The target is a bacterial GCN5 family acetyltransferase: MQWQRGDYTISTDPALLDYAAIVAGLHQTYWAAERDPAIIIRSVEHSLCFGVYHGQQQIGLARVITDYAVFAYIDDVYILAEHRGQGLGKWLVQTMLAYPELQGLRRWLLATRNAQGLYAQVGFGPLASAEPWMEIFKQQTEN

The starting binder is a nanobody (VHH): DVQLQASGGGSVQAGGSLRLSCVASQNILSFKFMGWYRQVPGSQRERVALIFKSPTEYAGSVEGRFTISRDNAKNSIYLQMNNLKPEDSAVYYCRAFRDDSYWGQGTQVTVSS

Computed backbone of the complex, before any changes:
């Protein structure tokens, strides 16, 4: 499935995913700068991915971990720096939230260091309470 | 049962060049990516360059001095290293990834000032 805006395309077709571009793009982010390319590829292969394209070039990604029924977690959202400032990030998130197979979910979840304003525009808010949430957090190691 | 044989290391003066080779025991198009890593004793392995299946999807260089390439007919990848510096001295390993990672034995590169 794909969407068009000017010279930009969003697509969920796995065959269009450019792993070299995705690895390079994620390595420019603060959260994935040191992530092993093998881990990046494995995570992409096991997620619903929305690629963002300018012509044939992949210039962005969103990776959704989901059961298509009750839960979705948004991860690894980026737009390459040279393509920012054109509303592509908001368009990408709006496209994910409107995706037909993801309608009716009980919960969408994400974590962000500095993009709260973007996600607030499309309906995200802070957790009502952190108390019921639990995690096991492990520091990333080289593989 | 994937075997990678890295070679082409050696000693060179600063500013010199070396070309590393890595021969795979299987068709290299079966891997999602291959690449070169290096390790100085006491440090973690450092990623140097990656190459993916499509020629349009890869670019790997260290400060513009190193170029990764492949020869599908020889089941090999290469690292062309130009304008070598003493800080490039390390053991260089090739890596191939498909379902797991496979590593070569490594080849020593020594750059004297």

Residues are numbered sequentially along each chain, without an antibody numbering scheme. The site on the target comprises two helical patches, one bearing Y19, A20, V23, A24 and H27, the other P37, A38, I41, R42 and E45, together with loop residues R35, D36, T141 and N143. Nothing here is measured: the structures are models, and each effect on binding is a computed judgment of the modelled interface.

Each candidate is made from the best design so far, the incumbent, and compared with it.

## Candidate 1: F33I

Binder F33, in CDR1, lies against target P37, A38 and I41. The F33I variant is predicted to engage the target far less strongly than the incumbent, the starting design. No reliable pose emerges. Isoleucine is also hydrophobic, but its branched chain probably cannot cover the surface that a flat ring does.

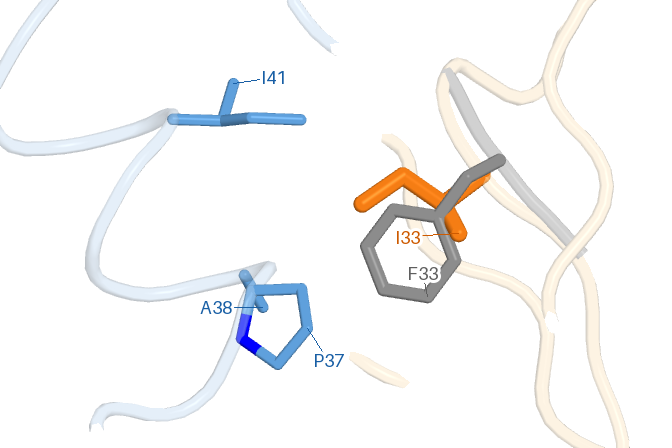
F33I beside target P37, A38 and I41, with the old side chain gray, the new one orange and target residues blue. These views use one predicted model apiece and draw its polar contacts as dashes; the text goes by what most predictions agree on, which may be fewer bonds.

## Candidate 2: F33R

The same ring, over target P37, A38 and I41, now gives way to arginine. The complex bearing F33R is likely much looser than the incumbent's. Its arrangement is uncertain, but a charged group would be poorly compensated on this nonpolar patch.

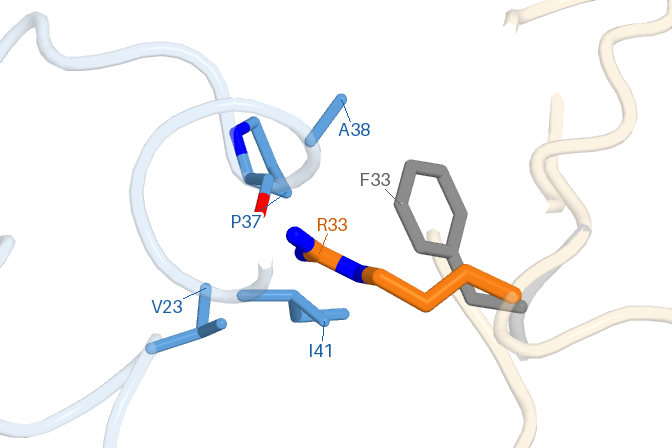
F33R overlaid on the incumbent's pose, near target V23, P37, A38 and I41.

## Candidate 3: F52D and F97P

Binder F52, in CDR2, contacts target Y19, A20 and V23, while F97, in CDR3, contacts A38 and I41. The predicted result of F52D with F97P is a large setback, with no dependable pose. Aspartate brings charge to a hydrophobic surface, and proline removes a ring while constraining the backbone. Either could be responsible.

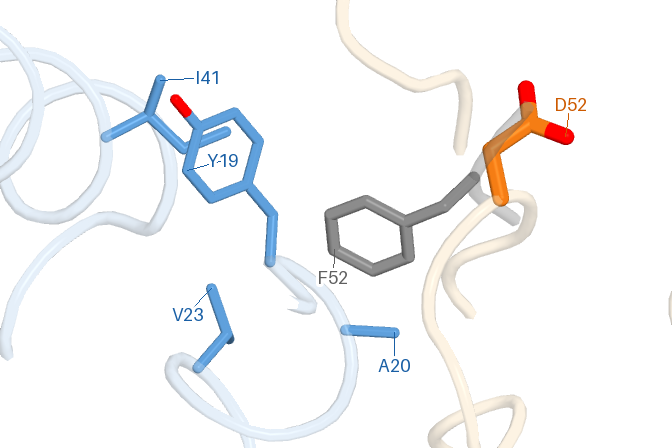
F52D overlaid on the incumbent's pose, near target Y19, A20, V23 and I41.

## Candidate 4: E57Y

Binder E57, in CDR2, has no consistent contact with the target at this stage. Modelling suggests that E57Y may render the binder less potent than the incumbent. The variant cannot be placed with confidence, and no known contact explains the loss.

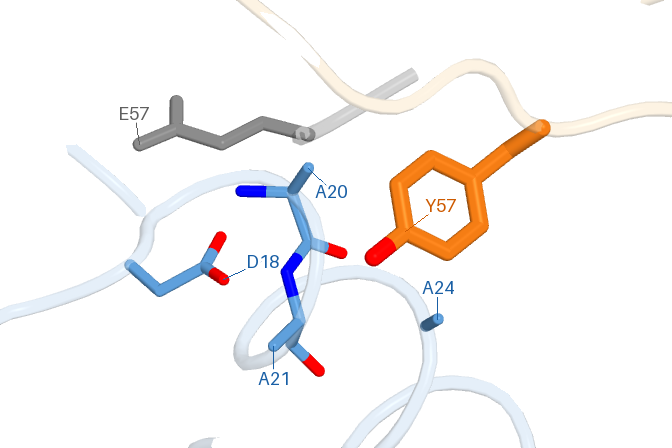
E57Y overlaid on the incumbent's pose, near target D18, A20, A21 and A24.

## Candidate 5: P55L

Binder P55, also in CDR2, makes no lasting contact with the target. In this binder, P55L is predicted to boost binding. L55 now rests on target A20, although binder framework residue R47 loses its hydrogen bond to target H27. Alanine's small side chain leaves room on a helix face for a larger nonpolar partner, and leucine probably gains by filling it. P55L is carried forward.

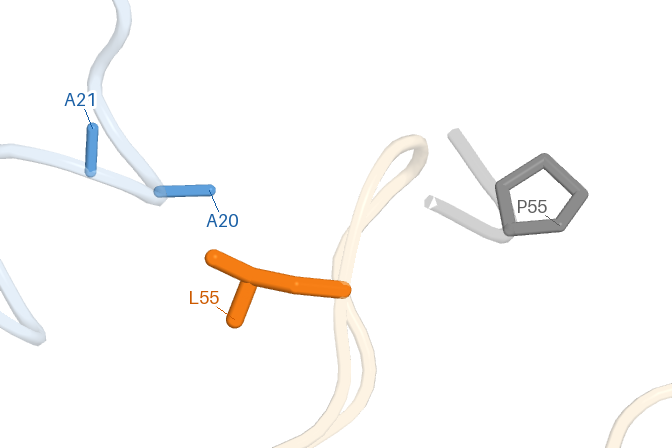
P55L near target A20 and A21, with the previous binder overlaid on the new pose.

## Candidate 6: R95N and D99W

In CDR3, binder R95 forms a salt bridge with target D36, and D99 just grazes target R42. With R95N and D99W together, modelled binding drops sharply and no clear pose remains. Asparagine is too short and lacks the charge to reproduce the bridge, but the bulky tryptophan could also be at fault.

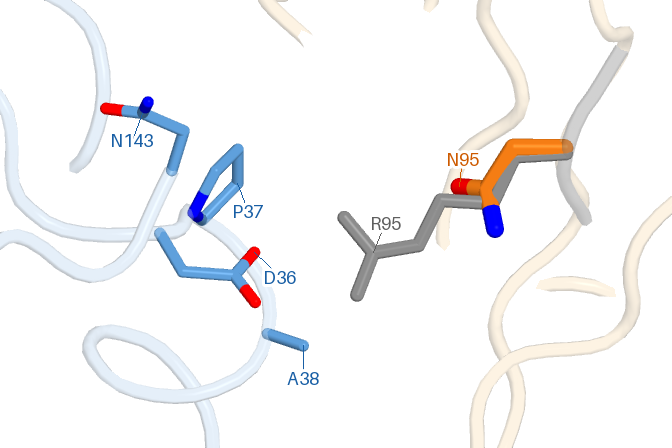
R95N overlaid on the incumbent's pose, near target D36, P37, A38 and N143.

## Candidate 7: F52L

In the incumbent, binder F52 sits on target A20 and V23. The F52L variant is predicted to engage the target more strongly. L52 contacts Y19 and A20, and binder L55 extends its reach to target V23 and A24. The smaller side chain appears to let the two leucines share the helix face. The incumbent now carries P55L and F52L.

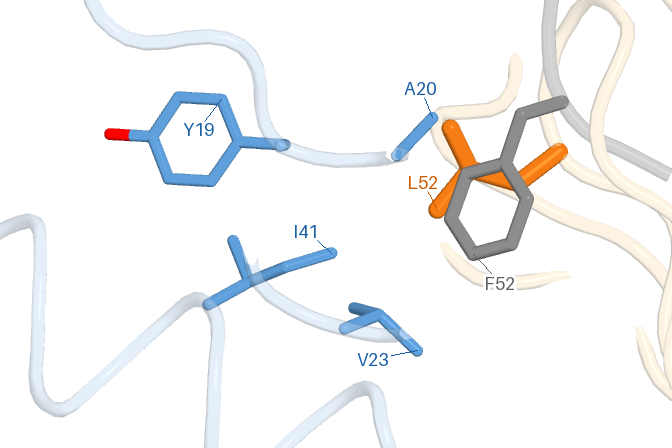
F52L beside target Y19, A20, V23 and I41.

## Candidate 8: S30D

Binder S30, in CDR1, has no regular partner on the target. The complex bearing S30D is likely looser than the incumbent's. D30 finds no partner either, yet CDR2 contacts shift: binder L52 picks up target V23, while L55 loses V23 and A24. That poorer packing may account for the result, though how the aspartate would cause it is unclear.

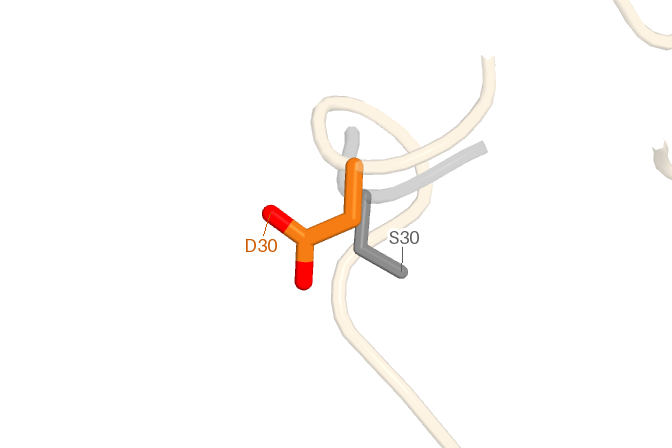
S30D, with no target residue close enough to be drawn.

## Candidate 9: T56K

Binder T56 adjoins L55 in CDR2 but does not steadily touch the target. The computed verdict on T56K is a neutral change. K56 also stays clear of the target, which probably explains why its added length and charge matter little. The incumbent stands.

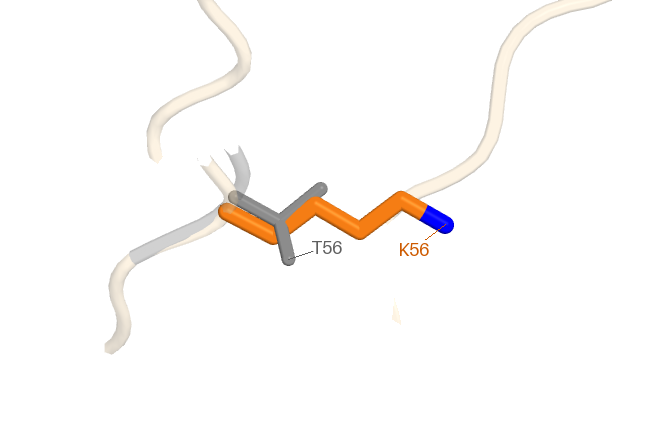
T56K, with no target residue near enough to appear.

## Candidate 10: R95A

This replacement truncates the binder arginine that pairs with target D36. By prediction, R95A may leave the binder far less potent than the incumbent, and it yields no trustworthy pose. Here the loss belongs to position 95 alone. The salt bridge is probably an anchor, and its removal could suffice to explain candidate 6.

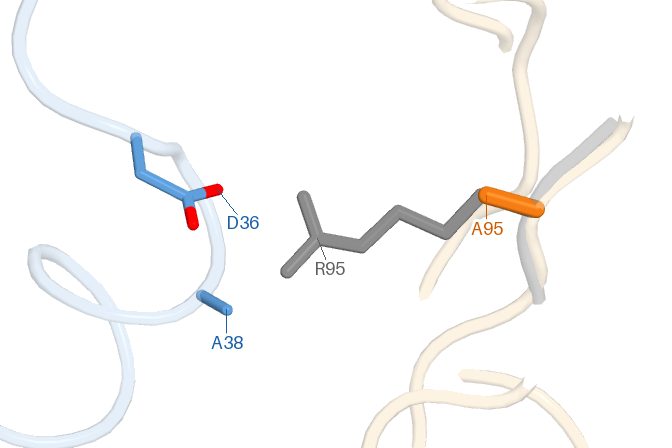
R95A overlaid on the incumbent's pose, near target D36 and A38.

## Candidate 11: F33W and L50A

Binder F33 covers target P37, A38 and I41, and L50, in CDR2, also leans on P37. Together, F33W and L50A greatly reduce predicted binding, leaving the pose unresolved. A larger ring beside a smaller neighbour might seem a fair exchange of volume, but shape matters too. Tryptophan may crowd the patch, or alanine may leave a gap; the pair cannot distinguish these.

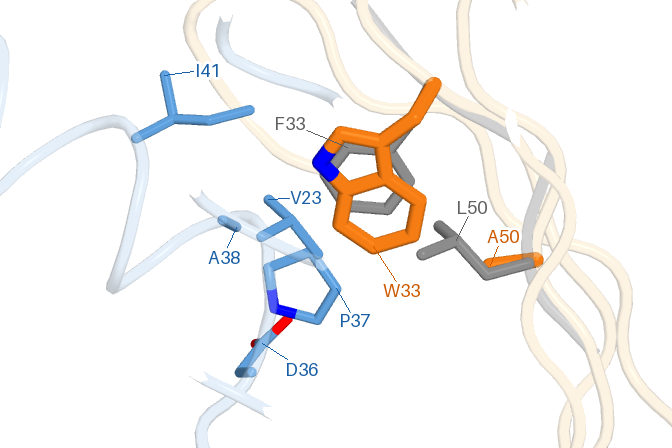
F33W and L50A overlaid on the incumbent's pose, near target V23, D36, P37, A38 and I41.

## Candidate 12: F33L

Leucine now replaces the binder ring that spans target P37, A38 and I41. With F33L, computed binding falls steeply, and the binder has no well-defined placement. Unlike isoleucine, leucine branches at the same carbon as phenylalanine, so branching next to the backbone is unlikely to be the whole problem in candidate 1.

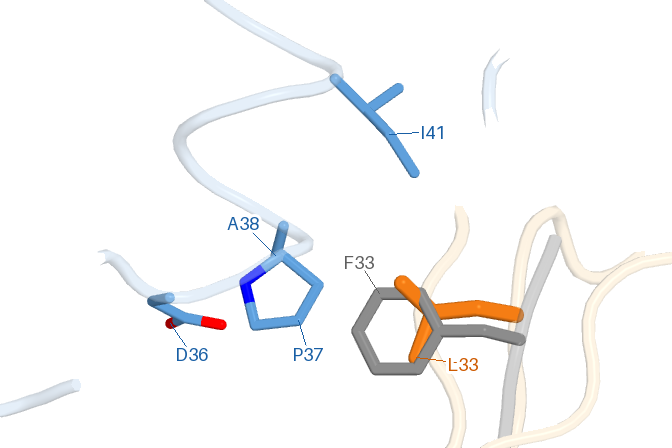
F33L beside target D36, P37, A38 and I41.

## Candidate 13: F33V

Valine offers a smaller hydrophobic group for the contact between binder F33 and target P37, A38 and I41. The F33V variant is expected to engage the target much less strongly than the incumbent. Again no convincing pose appears. Taken together, the replacements here suggest a need for phenylalanine's particular size and flatness.

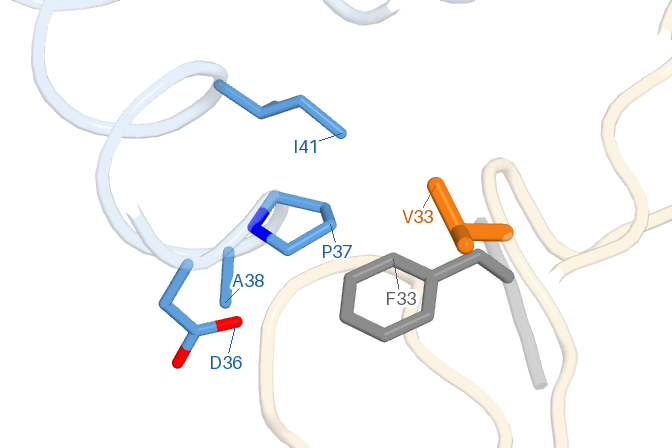
F33V beside target D36, P37, A38 and I41.

## Candidate 14: L52F and D100G

Binder L52 touches target Y19 and A20, whereas D100, in CDR3, has no stable contact. The complex bearing L52F and D100G is likely looser than the incumbent's. F52 returns to A20 and V23, and binder L55 gives up V23 and A24. Binder R47 gains a contact with target H27, while G100 makes none. This largely reverses candidate 7, pointing to the restored ring, though the glycine may contribute.

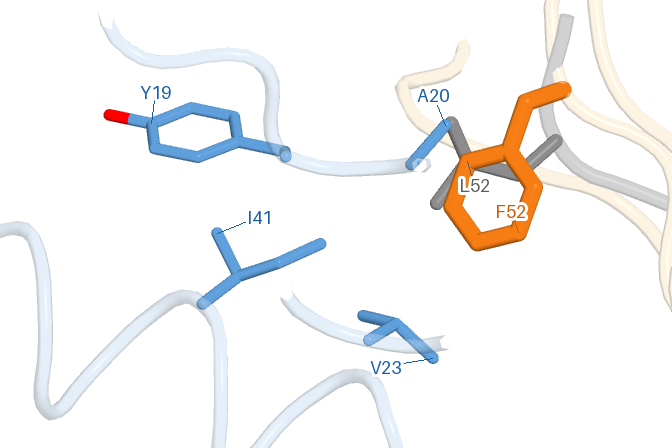
L52F beside target Y19, A20, V23 and I41.

## Candidate 15: L52I

Binder L52, on target Y19 and A20, is exchanged for its isomer. In the prediction, L52I amounts to a neutral change. I52 contacts A20 and V23, and binder L55 loses V23 but keeps A24. Either medium-sized aliphatic residue apparently leaves L55 enough room. The incumbent keeps leucine.

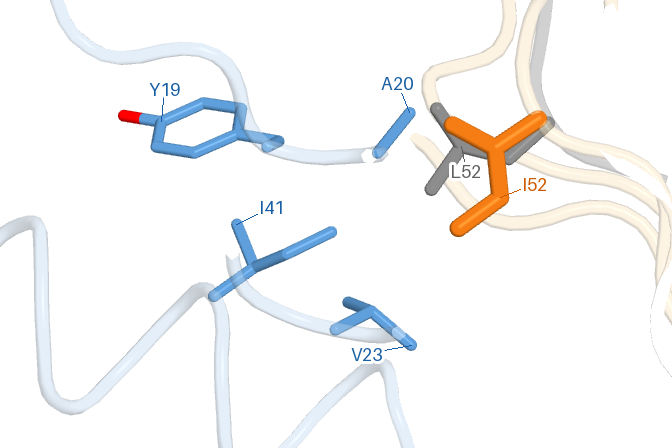
L52I beside target Y19, A20, V23 and I41.

## Candidate 16: T56K and F97Y

Binder T56 has no persistent target contact, and F97 lies on target A38 and I41. Modelling suggests that T56K with F97Y may make the binder more potent than the incumbent. K56 remains free of the target, while Y97 keeps A38 but loses I41. Since T56K alone is neutral on the same incumbent, the tyrosine probably supplies the gain. Its hydroxyl might suit a partly exposed position, but the contacts do not explain the benefit. Both replacements are carried forward.

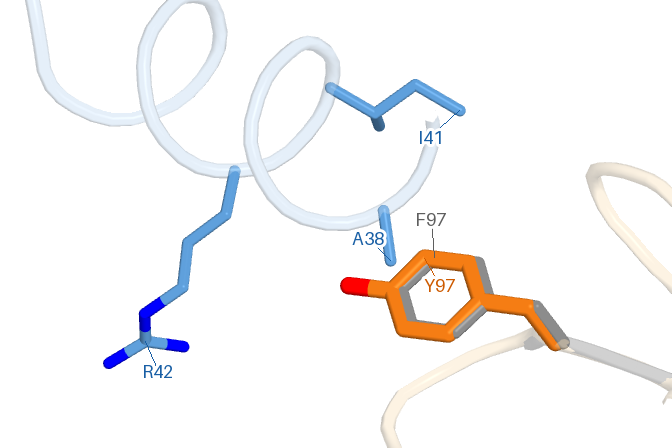
F97Y beside target A38, I41 and R42.

## Candidate 17: K32R and L50R

Binder K32, in CDR1, lies along target I41 and forms a salt bridge with E45, while L50 contacts target P37. In this binder, K32R with L50R is predicted to reduce binding severely, and no credible pose is found. Arginine preserves the charge at 32 but alters its geometry, and at 50 it puts charge against a nonpolar proline. The latter seems chemically harsher, but neither is tested alone.

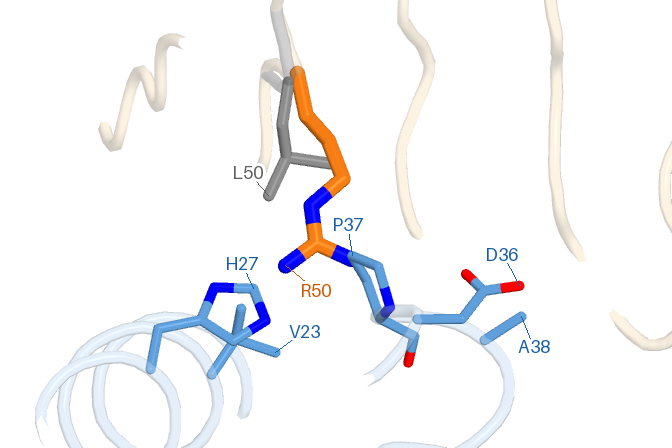
L50R overlaid on the incumbent's pose, near target V23, H27, D36, P37 and A38.

## The resulting design

The best design overall is candidate 16, which carries F52L, P55L, T56K and F97Y: DVQLQASGGGSVQAGGSLRLSCVASQNILSFKFMGWYRQVPGSQRERVALILKSLKEYAGSVEGRFTISRDNAKNSIYLQMNNLKPEDSAVYYCRAYRDDSYWGQGTQVTVSS

It is predicted to bind far better than the starting design, and its interface is modelled with confidence.

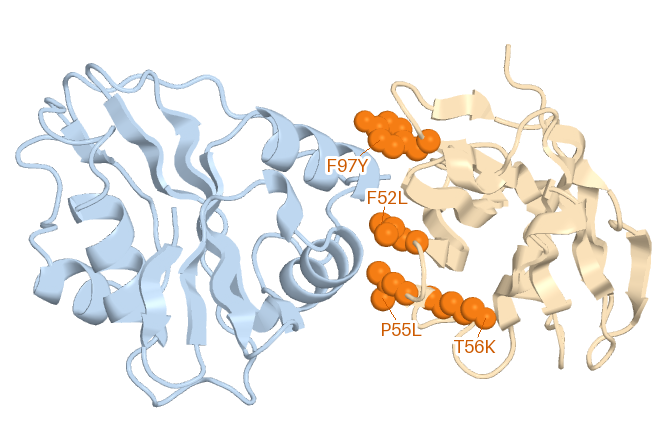
The whole final complex, with the target pale blue, the binder pale orange and side chains that differ from the start as orange spheres.

The predictions favor a binder that covers two nonpolar patches and pairs with the acidic residues nearby. Over target P37, A38 and I41 they favor phenylalanine at binder position 33, supported by L50 on P37 and Y97 on A38. On the helix bearing target Y19, A20, V23 and A24, they favor leucine or isoleucine at binder position 52, next to leucine at 55.

Binder R95 supplies the long, positive side chain that target D36 appears to require, and K32 similarly meets E45, although its contribution is never isolated. In the final model, binder E57 hydrogen bonds to target H27, Q44 hydrogen bonds to T141, and R47 rests on P37. Binder position 56 accepts threonine or lysine.

The predictions disfavor aliphatic or arginine replacements of binder F33, removal of R95, phenylalanine at 52 beside L55, and both S30D and E57Y. Charge at 50 or 52, tryptophan at 33 or 99, alanine at 50 and proline at 97 also warrant caution, though each is seen only alongside a second replacement.